Side chain changes in a minibinder against FlhD

The target was FlhD from Betaproteobacteria, a transcriptional regulator of flagellar genes. The site had two parts: a helical face bearing methionines, a leucine and several polar residues, and a neighbouring short helix with its flanking loops. The effects described here come from computed structures and outcomes, and real binding may differ.

Target sequence: MQANELTMEIKELNLTYLMLAQQMVRADKDMAIFRLGISKDIAEILGVLTPGQILKLSNSNMMLCRIRFDDSLVLGMLANYGKEKTMVQSHAAILLAGQPVEEIS

Starting binder sequence: SPESEDARAQRRRRAEIARLVPVVLARANELMRERGRPGRRATAEDVFDAWREVAAGVRDPDAAYVLLLVAFQRWVFRNGDALIDDVLEYERRQ

Co-folded model of the target and the binder:
Amino acid sequence: MQANELTMEIKELNLTYLMLAQQMVRADKDMAIFRLGISKDIAEILGVLTPGQILKLSNSNMMLCRIRFDDSLVLGMLANYGKEKTMVQSHAAILLAGQPVEEIS
Amino acid sequence: SPESEDARAQRRRRAEIARLVPVVLARANELMRERGRPGRRATAEDVFDAWREVAAGVRDPDAAYVLLLVAFQRWVFRNGDALIDDVLEYERRQ
Repeated sequence: MQANELTMEIKELNLTYLMLAQQMVRADKDMAIFRLGISKDIAEILGVLTPGQILKLSNSNMMLCRIRFDDSLVLGMLANYGKEKTMVQSHAAILLAGQPVEEIS
Repeated sequence: SPESEDARAQRRRRAEIARLVPVVLARANELMRERGRPGRRATAEDVFDAWREVAAGVRDPDAAYVLLLVAFQRWVFRNGDALIDDVLEYERRQ
């Protein structure tokens, strides 16, 4: 029972993710590549998916997205921020992990 | 904590969509019955047509689009993943 509920929640999140990603790509492909951390080829595919194709891709028991900052040091800094540190340290960790990759295509 | 105006607008949009999804699905079932298919489930066309009617009252085109996708997701969840093929087939005919 709980596993079925979680599976539905995964599918809902996948749908939300794909809808947002497509909107971002359609509005500004280069910004979408930067903010989503996806390749140009993936961004181009996302931009042209139909509702049925989005639905098909979202209908998975697997999360389509993953934690972008999966270094335990970076995540540990963010997890401790709300208890003992200022927002400045959290922003620094995000900026270091998410700096734009210039000149790479 | 206090919400920004953008956060409040997003929350209102999400609430509006959550309210309207059941309306779309109920209307799709009504269309199915009107089209002479009592006792059968709605088709992708019934869901699209129902959405078109309901979305006429939705001013934000992005909200209307999200409503369609969530309505299809709920329809598939309630009736079976095989219905995704119905959506894809309908799209090919458009």

The 94-residue binder met the site with its third and fourth helices. Each candidate made one change to the parent, meaning the best design up to that point.

The first candidate changed Phe77 to Ala in the binder's third helix, removing a ring that rested against the target's Met8. It scored far below the parent, and no reliable bound arrangement emerged. Alanine was probably too short to cover the methionine.

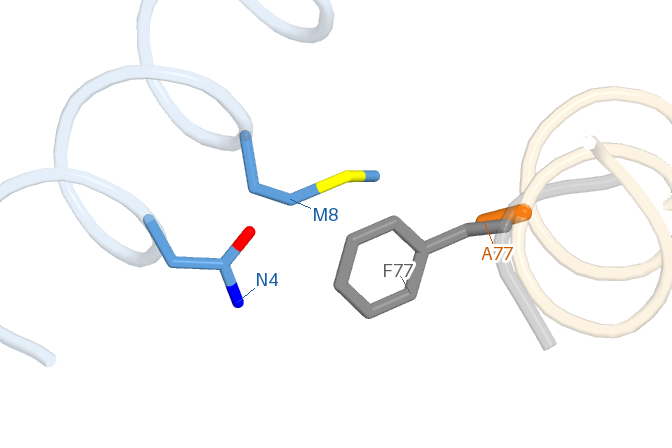
Phe77 to Ala, overlaid on the parent's pose near target Asn4 and Met8, with the old side chain gray, the new one orange and target residues blue. In every panel, a dashed line is a polar contact in that particular model; only those that persist from model to model count as bonds in the text.

Arg74 to Tyr, on the same helix, replaced the binder's salt bridge partner for target Glu12. The result fell far below the parent, with the binder's placement uncertain. A neutral ring cannot supply arginine's positive charge, which may explain the drop.

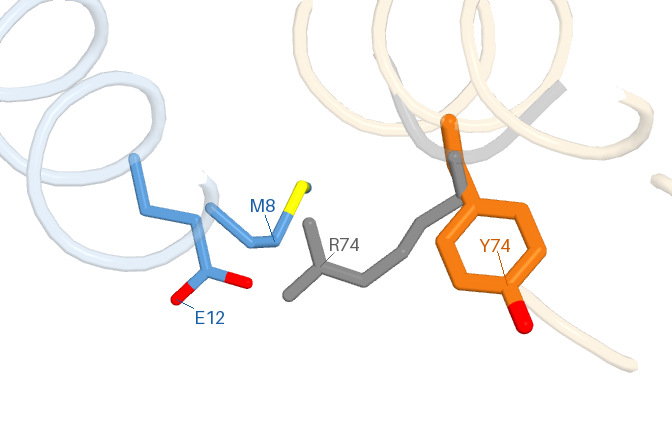
Arg74 to Tyr, laid onto the parent's pose beside target Met8 and Glu12.

Leu69, also in the third helix, nestled among the target's Met19, Pro51 and Ile54, linking both parts of the site. Changing Leu69 to Tyr put the candidate far below the parent and left no convincing complex. The larger, hydroxyl-tipped ring likely fitted poorly in this nonpolar hollow.

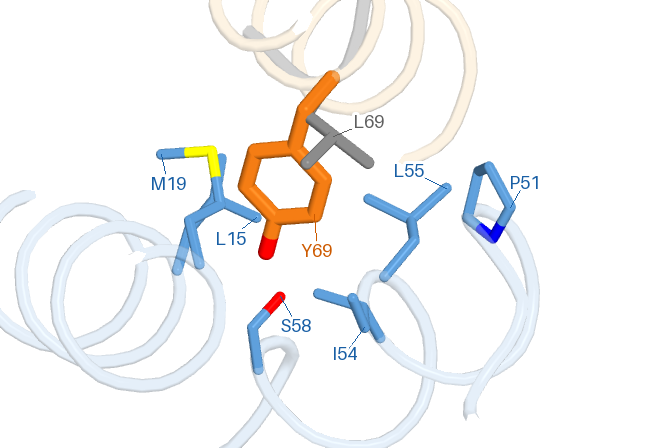
Leu69 to Tyr on the parent's pose, among target Leu15, Met19, Pro51, Ile54, Leu55 and Ser58.

In the fourth helix, Ile84 to Met altered a residue lying against target Leu55, Lys56 and Asn59. This scored far below the parent, and the binder could not be placed with confidence. Both side chains are hydrophobic, so isoleucine's compact, branched shape may have been what mattered.

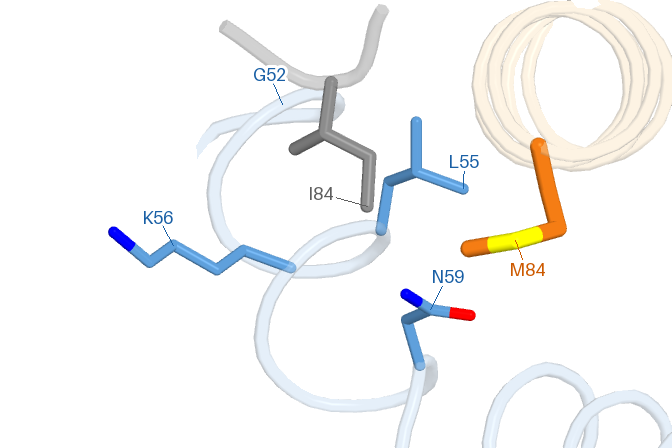
Ile84 to Met, superimposed on the parent's pose by target Gly52, Leu55, Lys56 and Asn59.

Asp6 to Trp changed a first-helix residue that had no consistent contact with FlhD. The candidate scored far above the parent and became the new one. The tryptophan made no consistent contact either, but elsewhere binder Phe72 now met target Leu55, and binder Phe77 added target Lys11 and Glu12, while binder Gln73 lost target Met8. An indirect effect on how the helices sat is possible, though the contacts do not reveal the cause.

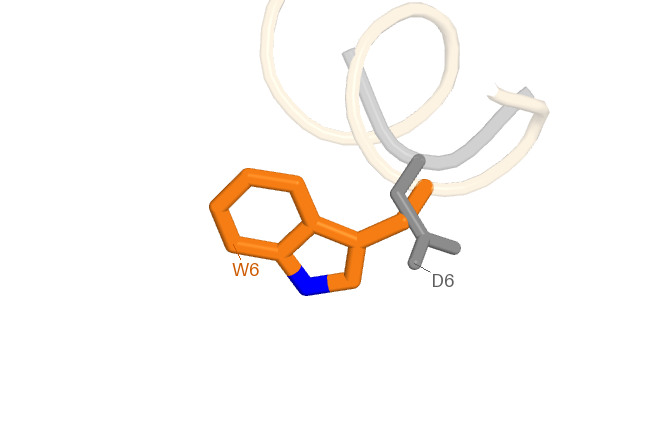
Asp6 to Trp, with no target residue near enough to draw.

With Trp6 carried forward, the next change was Tyr65 to Trp, at a third-helix position that hydrogen bonded to target Gln22. It landed far below the parent. Tryptophan kept that bond and leaned on target Pro51, but the contacts recently gained by binder Phe72 and Phe77 disappeared. The bulkier ring may have disturbed the fit farther along the helix.

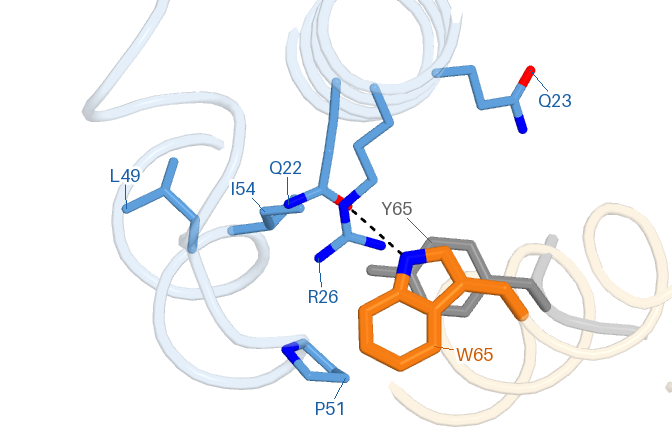
Tyr65 to Trp, with target Gln22, Gln23, Arg26, Leu49, Pro51 and Ile54.

Asp85 to Asn removed the charge from a fourth-helix residue that only grazed target Lys56. The candidate scored about level with the parent, so Asp85 stayed. Asparagine had no lasting contact with the target, suggesting that the glancing interaction had contributed little.

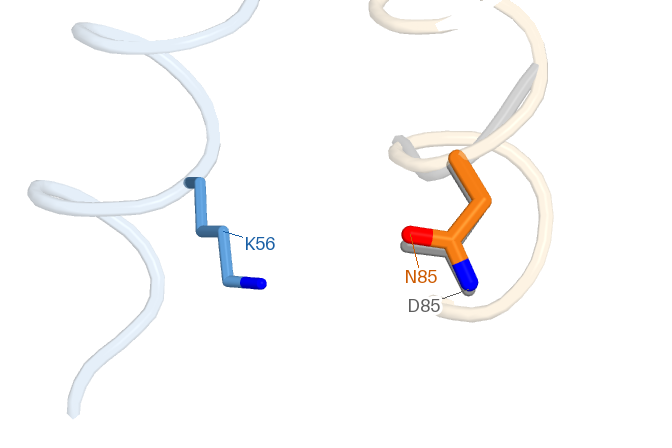
Asp85 to Asn beside target Lys56.

Leu69 to Ala shortened a side chain that, in this parent, touched target Leu15, Met19, Pro51 and Ile54. It came in far below the parent, without a dependable bound position. A lone methyl group presumably left the hollow underfilled.

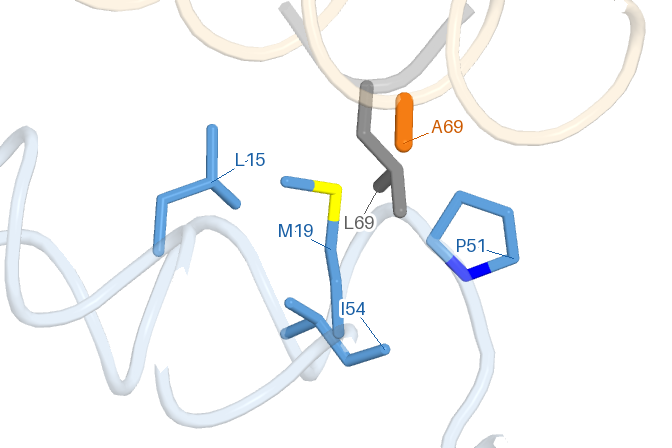
Leu69 to Ala, placed on the parent's pose with target Leu15, Met19, Pro51 and Ile54.

Phe77 to Ala was then tried in the Trp6 background, where the ring lay across target Met8, Lys11 and Glu12. The score dropped far below the parent's. Alanine just brushed Met8, the binder moved, and its Arg74 lost the salt bridge to Glu12. The ring seemed both to cover this patch and to help keep the nearby charges paired.

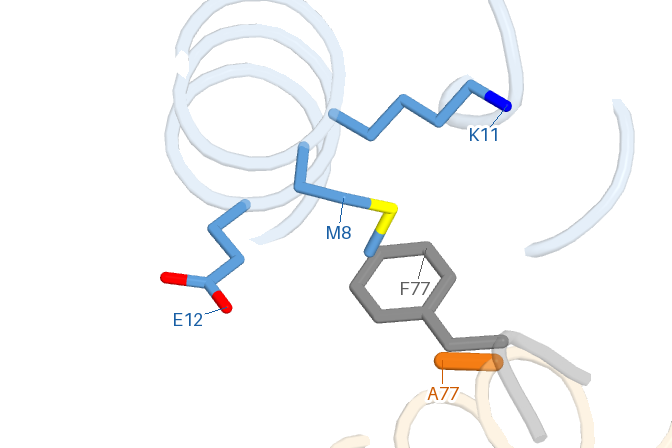
Phe77 to Ala facing target Met8, Lys11 and Glu12.

Phe72 to Ala took away the third-helix ring that rested on target Leu55. This candidate finished far below the parent. Alanine scarcely reached Leu55, and the binder shifted, separating its Phe77 from target Glu12 and its Val87 from target Gly52. Some bulk here was probably needed to support both contacting helices.

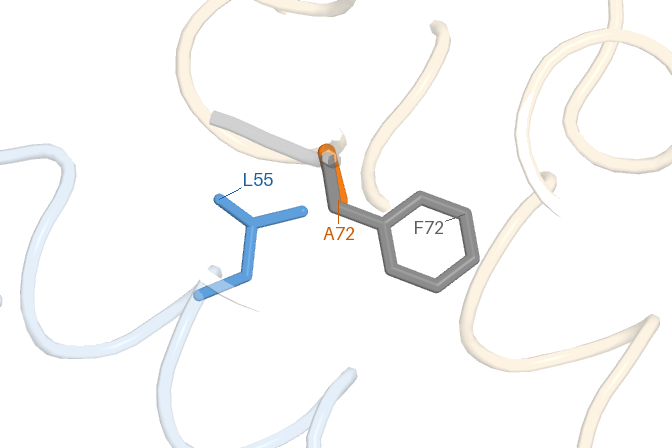
Phe72 to Ala next to target Leu55.

The binder's Asp81, in the fourth helix, formed a hydrogen bond with target Asn59. Changing Asp81 to His gave a score far below the parent's and no trustworthy pose. Histidine is larger and mostly neutral, so it may have spoiled that bond and lost the attraction to target Lys11, the aspartate's salt bridge partner in the starting design.

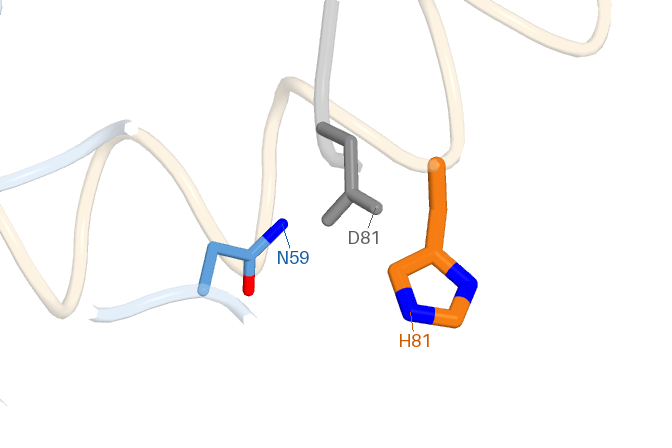
Asp81 to His, overlaid on the parent's pose at target Asn59.

Leu69 to His put a polar ring where leucine had contacted target Leu15, Met19, Pro51 and Ile54. It scored far below the parent, and the docking was unresolved. Burying histidine's nitrogens without partners is costly. Together with tyrosine and alanine, this suggested that the hollow called for both leucine's size and its oily character.

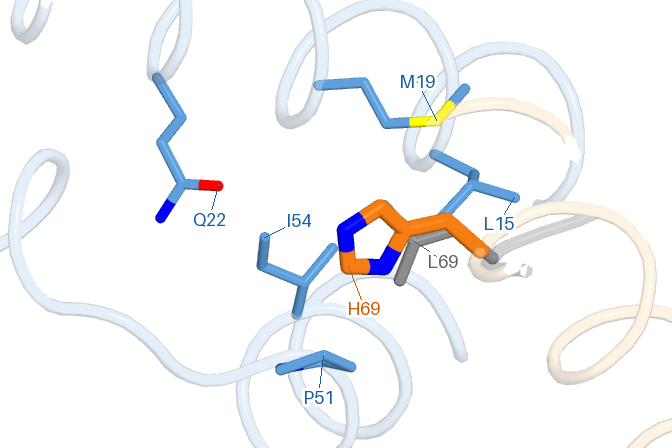
Leu69 to His on the parent's pose, near target Leu15, Met19, Gln22, Pro51 and Ile54.

Tyr65 to Ile exchanged the hydrogen bond partner of target Gln22 for a shorter hydrocarbon. The candidate ended far below the parent. Isoleucine found no stable contact, and as the binder moved, its Leu69 lost target Ile54 and its Val87 lost target Gly52. Since tryptophan had kept the bond and still fared poorly, tyrosine's shape likely counted as well as its hydroxyl.

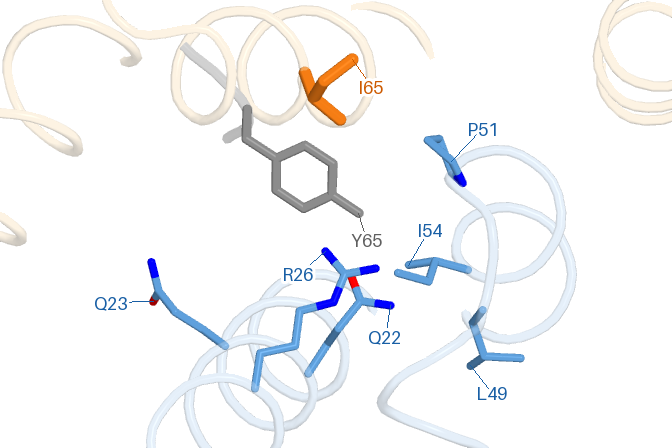
Tyr65 to Ile, shown with target Gln22, Gln23, Arg26, Leu49, Pro51 and Ile54.

Phe72 to Leu swapped the ring on target Leu55 for a branched aliphatic side chain. This scored above the parent and was carried forward alongside Trp6. Leucine touched target Pro51 and Leu55 only lightly, so direct contact does not explain the gain. It may have kept the support that alanine lacked while fitting more easily than phenylalanine.

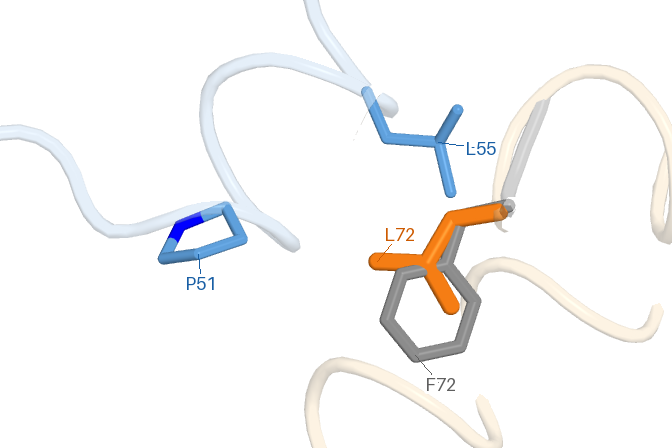
Phe72 to Leu beside target Pro51 and Leu55.

Glu91 to Leu changed a fourth-helix residue that lay against target Pro51 and hydrogen bonded to Thr50 and the backbone of Gly52. The outcome was far below the parent, with no well-defined complex. A carboxylate suits the exposed backbone amides at the start of a helix, and leucine's inability to accept hydrogen bonds was the likely problem.

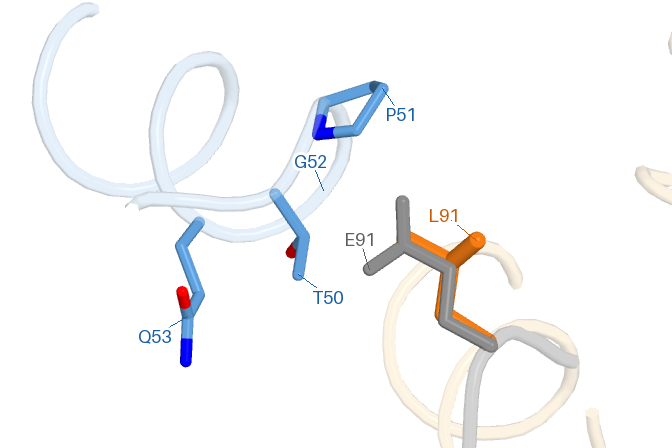
Glu91 to Leu, laid onto the parent's pose by target Thr50, Pro51, Gly52 and Gln53.

Gln73 to Met replaced a third-helix residue that hydrogen bonded to the backbone of target Lys11 and pressed against Glu12, Leu15 and Leu55. It scored far below the parent. Methionine retained only Leu15, and in the shifted pose binder Leu68, Leu69 and Phe77 lost target Pro51, Ile54 and Met8, respectively. Glutamine's amide had probably helped hold the helix in register.

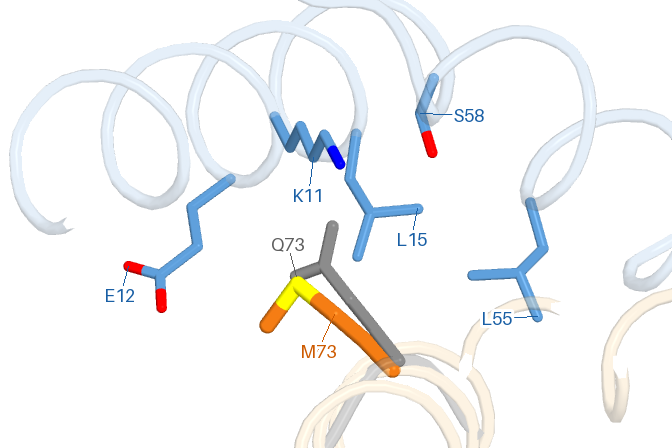
Gln73 to Met among target Lys11, Glu12, Leu15, Leu55 and Ser58.

The best design overall combined Asp6 to Trp with Phe72 to Leu. It scored far above the start, and its interface was predicted with confidence.

Final binder sequence: SPESEWARAQRRRRAEIARLVPVVLARANELMRERGRPGRRATAEDVFDAWREVAAGVRDPDAAYVLLLVALQRWVFRNGDALIDDVLEYERRQ

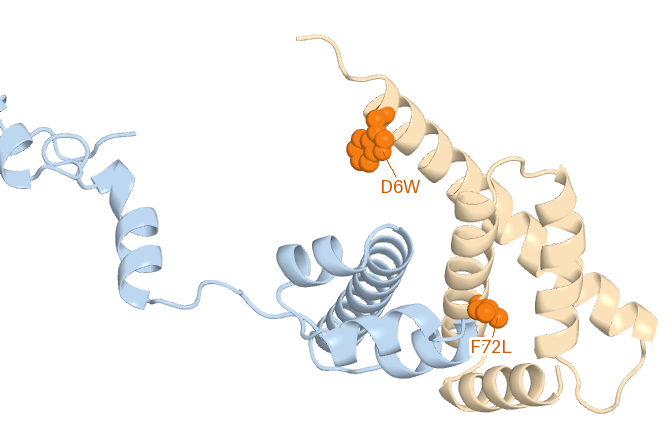
The final complex, with FlhD pale blue, the binder pale orange, and binder Trp6 and Leu72 as orange spheres.

Against FlhD, the predictions favored a closely fitted hydrophobic centre: binder Leu69 among target Met19, Pro51 and Ile54, binder Phe77 over target Met8, and binder Ile84 against target Leu55 and Lys56. Around it they favored specific polar partners, with binder Tyr65 to target Gln22, Gln73 to the Lys11 backbone, Arg74 to Glu12, Asp81 to Lys11 and Asn59, and Glu91 to Thr50 and the Gly52 backbone.

At binder position 72 they preferred a medium hydrophobic side chain, and at position 6, away from the interface, tryptophan over aspartate. Position 85 tolerated asparagine when tested, although Asp85 formed a salt bridge with target Lys56 in the final design. The predictions disfavored trimming the hydrophobic residues to alanine, putting rings at position 69, reshaping positions 65 or 84, and giving up the charges and hydrogen bonds at positions 73, 74, 81 and 91.